The binder covers a mostly helical surface of a bacterial GatB/YqeY domain-containing protein. At one end lie the target's F11 and F15, near K23 and the loop residue R18. Its S27, L28 and A31 line the middle, with K34 farther along the same helix. At the other end are a charged cluster of R63, E82 and E85, the ring of Y70, and R75 in a loop.

Target sequence: MSLRETIANDFKAAFKERKLLEKGVLSLLQAEIKNREIEIGKREEGLNDEEVVLLVQRAIKQRKDSMQQYADAGRAELAEAEESEISVLDKYLPEQLSEEVIEKEVRKVIEKFGAGAGDFGKVMGAAMSALKGKTDGDTVRKIVQKLLA

The starting design, a 94-residue minibinder: DPAVRRLLRRARRALADPGLNDLELHPDLYFAVMIAQKSYQHQIAMAEIAKAAGGGHMSGRARRRYRRLKRTLGRIQAVIRRLEARLDRLYPME

Modelled complex:
């Protein structure tokens, strides 16, 4: 079952069970999925799992930004509401790769090119390509910097 | 604002049609109205934060905008309730 289908099924279940938090969050996520499908011309086939993960990540980031704004303004109840929505969205993210696995992939890239300290951009680009969608770029950058030092 | 006005007209028109009243027939309308609700709730929160930062005062322009946001949110929420009531008849709680 695709991630898109899982989200749609979870929404229907949340609606039937009157789970207001999940219903609200999943309706917004489905709206973003639909908008993206229209934007890139995938109305019939729908988004694949990698495309859906990117939308989930964006939805989480938007809520983290709002959460910070509300916390900075002393509106803890609004920040807590955003945090609860993030918790619903987190279940749709894939397990992130460990630093050990990322390091192993970066070492493979370094060995393949025979790379040294002057090759940071080349190694970074190849590593990001190999690890696309499975980790954040800051983590990869730190590991590349460490291994090329 | 004009996009939300058009959206609410579309939703009201769909609600008037007895043959078109489940999520599979109108998922785009329900999802779009939910986006509008989230957006207006945020704008209202930011206006309340700005009022508190100004010592509880709002300019006349800001006060008129705040009232407009609240009215529009009320209309959005009324449409949401009607859409959900139709869906409840199709997927009753066990």
């Amino acid at each position: 079952m695709s991630l898109r289908e899982t989200i749609a099924n979870d929404f229907k279940a949340a609606f039937k069970e009157r789970k207001l938090l999940e219903k609200g969050v999943l309706s917004l996520l489905q709206a973003e999925i639909k908008n993206r499908e229209i934007e890139i011309g995938k109305r019939e086939e729908g988004l694949n799992d990698e495309e859906v993960v990117l939308l989930v990540q964006r939805a989480i980031k938007q809520r983290k930004d709002s959460m910070q704004q509300y916390a900075d303004a002393g509106r803890a109840e609004l920040a807590e509401a955003e945090e609860s929505e993030i918790s619903v969205l987190d279940k749709y993210l894939p397990e992130q790769l460990s630093e050990e696995v990322i390091e192993k992939e970066v070492r493979k890239v370094i060995e393949k090119f025979g790379a040294g300290a002057g090759d940071f951009g080349k190694v970074m680009g190849a590593a990001m390509s190999a690890l696309k969608g499975k980790t954040d770029g800051d983590t990869v950058r730190k590991i590349v910097q460490k291994l090329l030092a | 604002d004009p996009a939300v006005r058009r959206l609410l007209r579309r939703a009201r028109r769909a609600l008037a049609d007895p043959g078109l009243n489940d999520l599979e027939l109108h998922p785009d309308l329900y999802f779009a109205v939910m986006i509008a609700q989230k957006s207006y709730q945020h704008q209202i929160a930011m206006a309340e934060i700005a009022k508190a930062a100004g010592g509880g005062h709002m300019s006349g322009r800001a006060r008129r905008r705040y009232r407009r946001l609240k009215r529009t949110l009320g209309r959005i929420q009324a449409v949401i309730r009607r859409l959900e009531a139709r869906l409840d008849r199709l997927y009753p709680m066990e």

Every structure and binding outcome described here is computed, not measured. Each variant is built on the current lead and compared with it, beginning with the starting design. Changes always refer to binder residues.

In silico, M34S should sharply lower affinity for the target. The methionine, on the binder's second helix, rests against target S27, and with serine there is no reliable model of the complex. A short, polar side chain presumably cannot fill the same space.

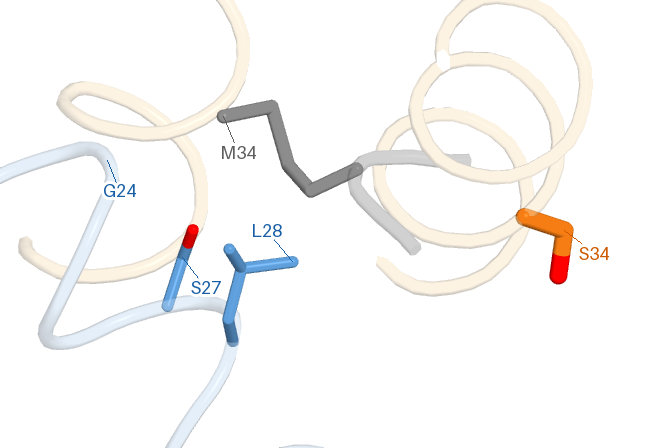
M34S overlaid on the earlier pose near target G24, S27 and L28, with the old side chain gray, the new one orange and the target's residues blue. The close-ups each come from a single predicted structure, whose polar contacts are dashed; the description keeps to bonds found in a majority of the models.

The L23N+M46L+L87I variant is predicted to bind far worse and finds no dependable placement. In the lead, loop residue L23 has no lasting target contact, M46 only grazes target Q69 and Y70, and L87, on the third helix, lies against target F15. Any of the changes could be responsible.

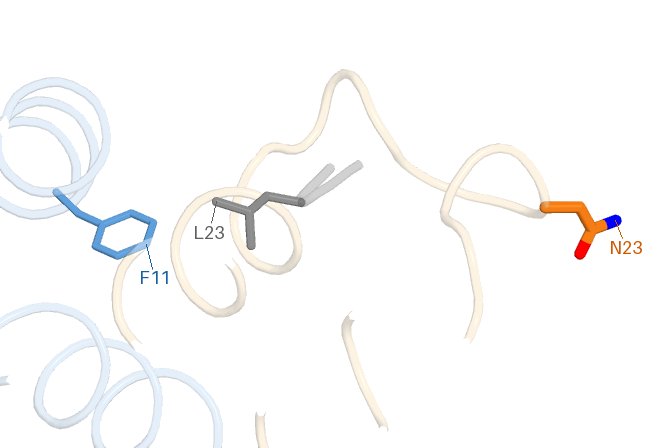
L23N overlaid on the earlier pose, with target F11.

For the binder carrying D28Y, modelled association is strongly disfavored, and its position on the target becomes uncertain. The aspartate, early in the second helix, forms a salt bridge with target K34. Tyrosine removes the charge and adds bulk, either of which may explain the loss.

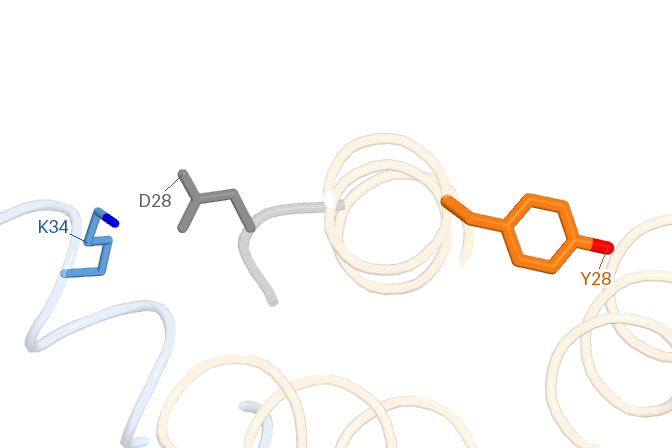
D28Y overlaid on the earlier pose, with target K34.

One would expect M93I to bind about as tightly as the current lead. Both side chains lean on target R18 from the binder's tail, so this contact apparently accepts either nonpolar shape. Methionine stays.

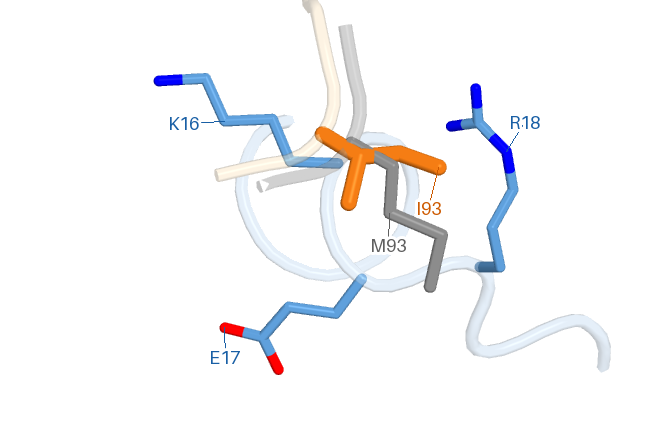
M93I beside target K16, E17 and R18.

Calculations indicate that I35V favors complex formation. Isoleucine, on the second helix, touches target L28 and A31, whereas valine keeps only L28. Trimming a methyl group may let the helices sit together more comfortably, though the contacts alone do not explain the gain. This variant becomes the current lead.

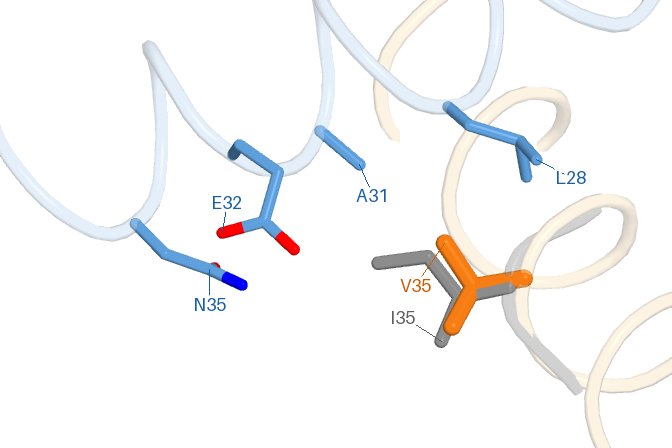
I35V among target L28, A31, E32 and N35.

V35A probably impairs binding severely. Valine packs against target L28, and with alanine the complex can no longer be modelled with confidence. The position seems to have a preferred size, with isoleucine a little large and alanine too small. Valine stays.

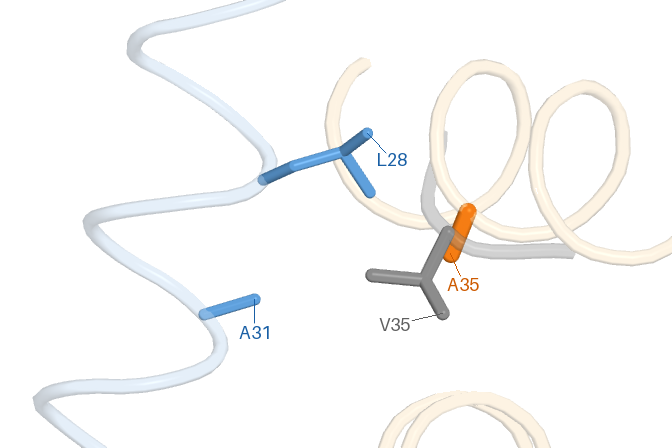
V35A near target L28 and A31.

In the models, Y30F should greatly reduce affinity, and no convincing binding arrangement emerges. This second-helix tyrosine meets target F11 in the starting design. Phenylalanine keeps the ring and drops only the hydroxyl, which has no identified hydrogen bond to the target, so the contacts leave the loss unexplained.

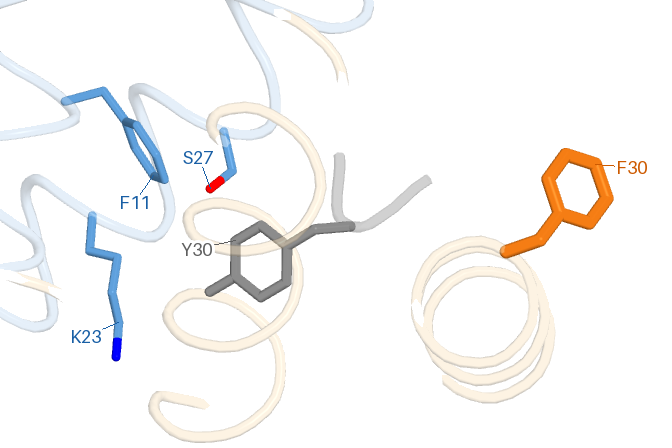
Y30F overlaid on the earlier pose, with target F11, K23 and S27.

Set against the current lead, I76V is predicted to bind much worse, again without a reliable placement. I76 sits on the third helix and makes no persistent target contact. It may instead support the binder's own fold.

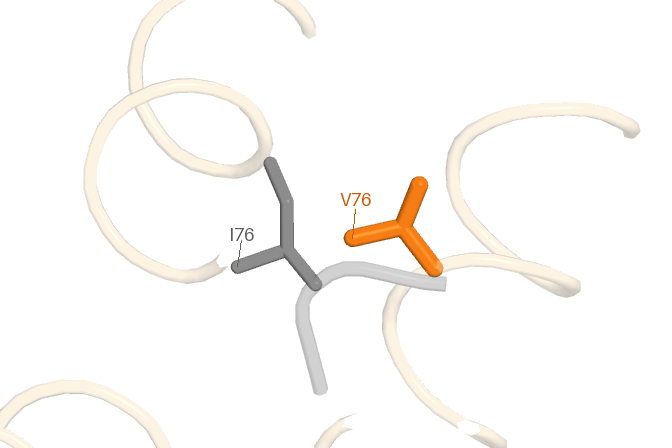
I76V overlaid on the earlier pose, with no target residue near enough to draw.

With E48Y+L87V+D88W, predicted association is on par with the current lead. Position 48 only brushes target R75 before and after, and V87 preserves the contact with target F15. Tryptophan at 88 gives up a salt bridge to target R18, but lies against F15, R18 and K23 and hydrogen-bonds to the F15 backbone. Nearby, binder Y30 gains target F15, while binder Y91 loses target K12 and gains a backbone hydrogen bond to R18. Gains and losses may cancel, and none of the changes is kept.

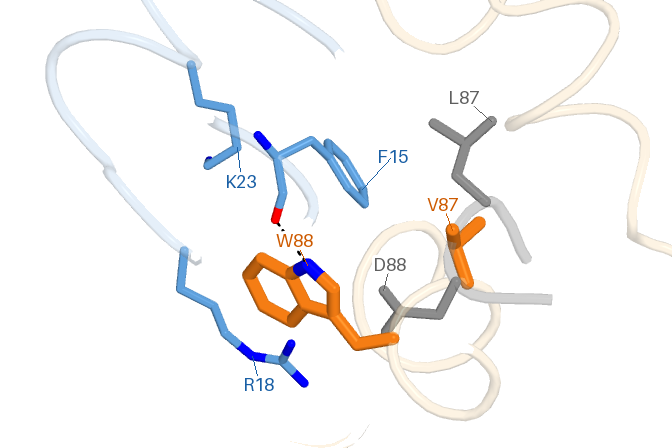
D88W and L87V beside target F15, R18 and K23.

K38R+R75E+E84Y is expected to bind more tightly than the current lead. On the second helix, arginine at 38 retains lysine's salt bridges to target E82 and E85 and shifts its packing from target L28 to R63. Despite their like charges, arginines can stack their flat ends, especially with acidic groups nearby. Binder position 75 makes no steady target contact in either form. On the third helix, Y84 gives up glutamate's salt bridge to target K23, keeps F15 and reaches S27.

Elsewhere, binder L23 now settles against target F11, Q30 and A31, while binder Y30 and F31 leave F11 and binder D28 stops packing against target K34. This comparison cannot assign the gain to any one change. All three are carried into the new lead.

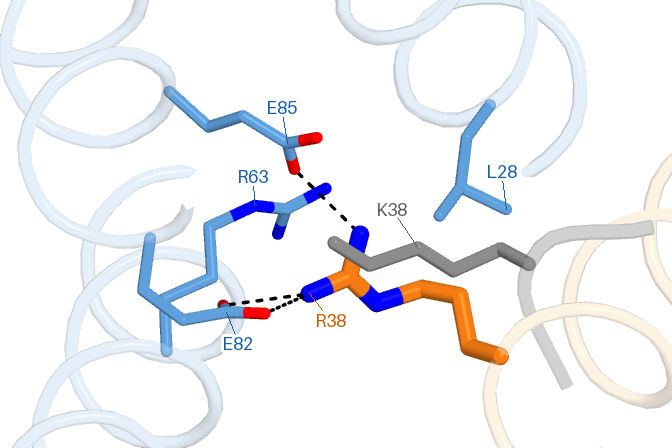
K38R among target L28, R63, E82 and E85.

The calculations suggest that R38K+L69Q+Y84E strongly disfavors complex formation, leaving no trustworthy bound model. It removes both the arginine against target R63 and the ring against target F15 and S27. It also makes position 69 polar, on the third helix and without steady target contact. These effects cannot be separated here.

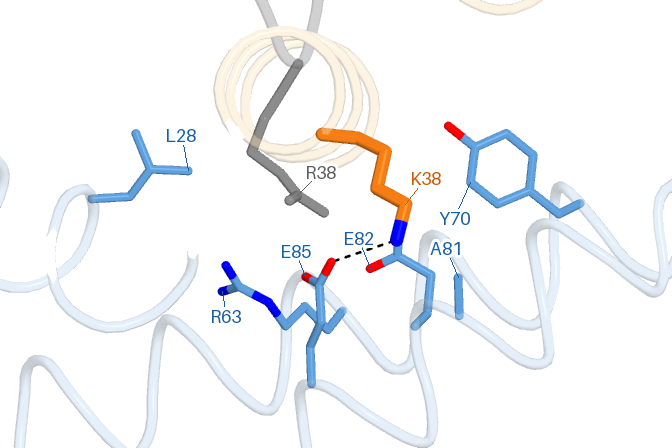
R38K with target L28, R63, Y70, A81, E82 and E85.

L23K+R38F+D88R probably weakens binding greatly, and the binder's placement is unresolved. Each change has a plausible cost. K23 brings charge to the spot where leucine meets target F11, Q30 and A31. F38 cannot form salt bridges with target E82 and E85, and R88 puts a positive charge where aspartate now pairs with target K23.

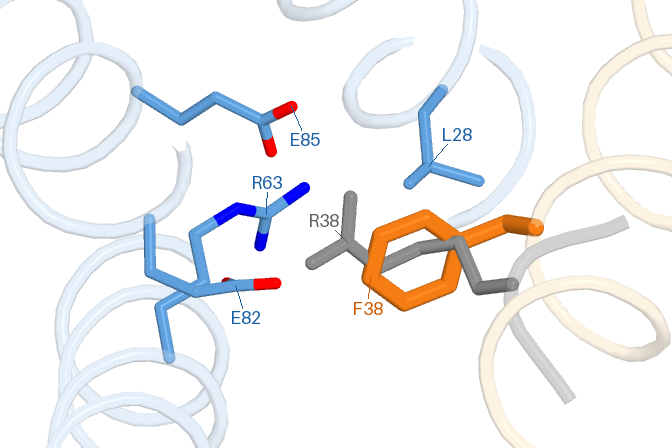
R38F near target L28, R63, E82 and E85.

In silico, R38K alone should lower affinity substantially. Lysine still pairs with target E82 and E85, but packs against L28 rather than R63, and the binder shifts. Binder L23 loses target Q30 and A31, and binder E24 loses its salt bridge to target K34. This isolates the value of arginine in the current lead. Since both residues are positive, its broad, flat end probably helps hold the binder in position.

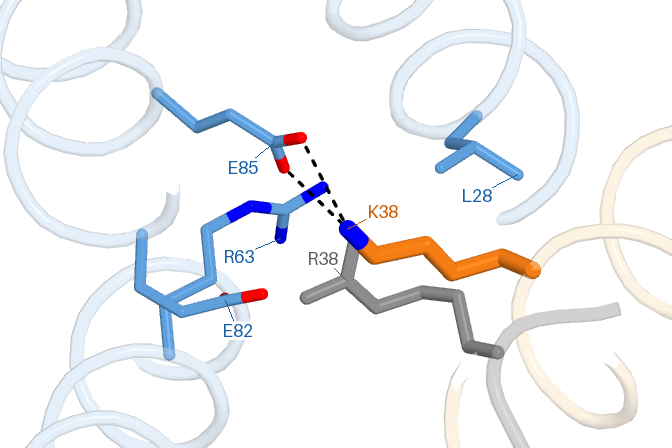
R38K among target L28, R63, E82 and E85.

The M34S+R38K+H42Q variant is judged far worse in predicted binding. Serine scarcely reaches target S27 and L28, which methionine covers, and K38 again trades target R63 for L28. On the same helix, histidine at 42 packs against and hydrogen-bonds to target Y70, whereas glutamine only skims S66 and Y70. Binder L23 loses its contacts as binder D28 and Y30 return to target K34 and F11. Because M34S and R38K are each damaging alone in the models, the cost of H42Q is unknown.

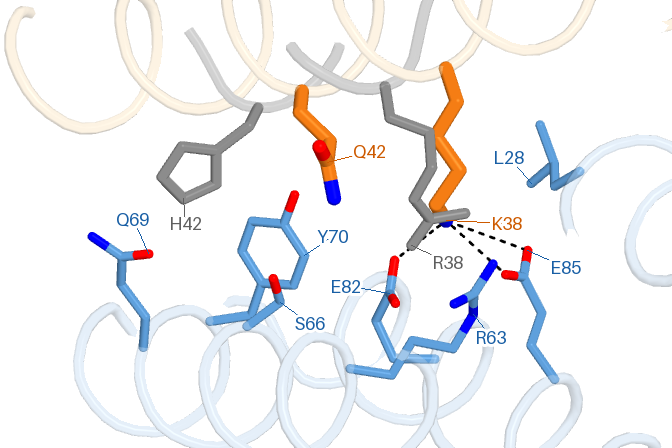
R38K and H42Q with target L28, R63, S66, Q69, Y70, E82 and E85.

For M34L+R38Y+D88V, computed association is heavily disfavored, with no credible bound arrangement. Branched leucine may fit against target S27 and L28 less well than flexible methionine. Y38 and V88 remove the charges that pair with target E82 and E85 and with target K23, respectively. The loss fits the other replacements of R38, though all three changes may contribute.

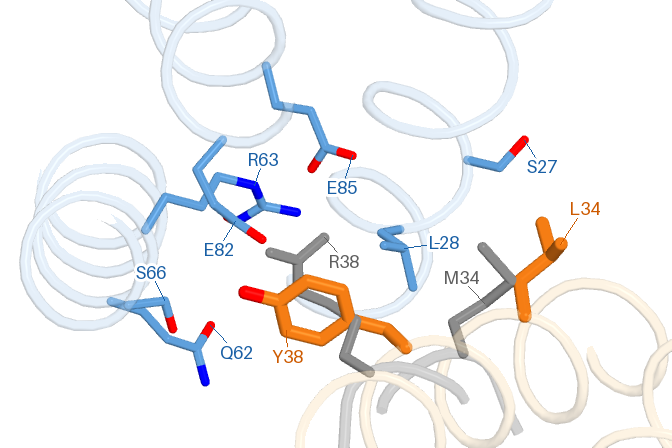
R38Y and M34L with target S27, L28, Q62, R63, S66, E82 and E85.

One would expect D88E+Y91F+P92A to bind about as tightly as the current lead. E88 keeps the salt bridge to target K23 and also touches F15. In the tail, F91 covers target F11, K12, F15 and K16 just as tyrosine does, suggesting that the ring matters more than the hydroxyl. A92 loses proline's glancing contact with target K16. Binder E94 gains a salt bridge to target K12, while binder M93 leaves target R18. These changes are not kept.

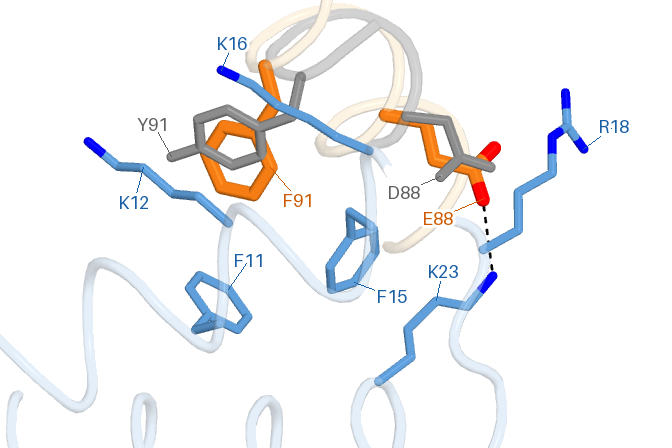
Y91F and D88E with target F11, K12, F15, K16, R18 and K23.

The best design overall carries I35V+K38R+R75E+E84Y. It is predicted to bind far better than the starting design, with a confidently modelled interface.

Final sequence: DPAVRRLLRRARRALADPGLNDLELHPDLYFAVMVAQRSYQHQIAMAEIAKAAGGGHMSGRARRRYRRLKRTLGEIQAVIRRLYARLDRLYPME

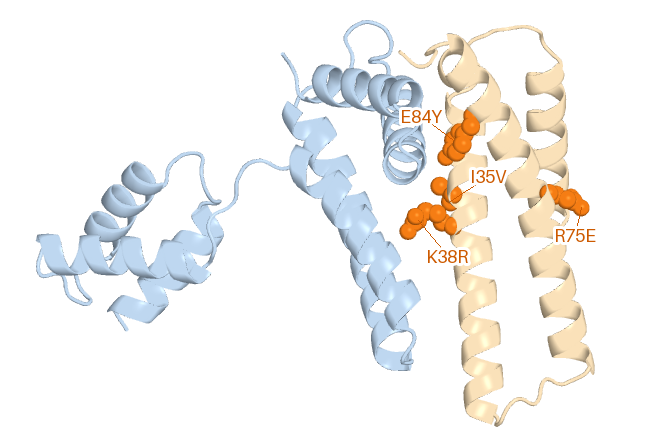
The whole final complex, with the target pale blue, the binder pale orange and the side chains that differ from the start as orange spheres.

The predictions favor a binder whose second helix presents methionine at 34 to target S27 and L28, a medium-sized valine at 35, and arginine at 38 to target R63, E82 and E85. Beyond these, binder H42, A45 and M46 meet target Y70, and binder E48 and I49 meet target R75, although their individual contributions are not isolated.

Around target F11 and F15, the favored design supplies nonpolar and aromatic side chains at 23, 84, 87 and 91, with acidic residues at 24 and 88 pairing with target K34 and K23. The models tolerate some variation at 87, 88 and the tail. They argue against serine at 34, alanine at 35 and replacing arginine at 38, even with lysine. They also disfavor D28Y, Y30F and I76V in the designs where these are tried, so neither a conservative change nor one away from the interface can be assumed harmless.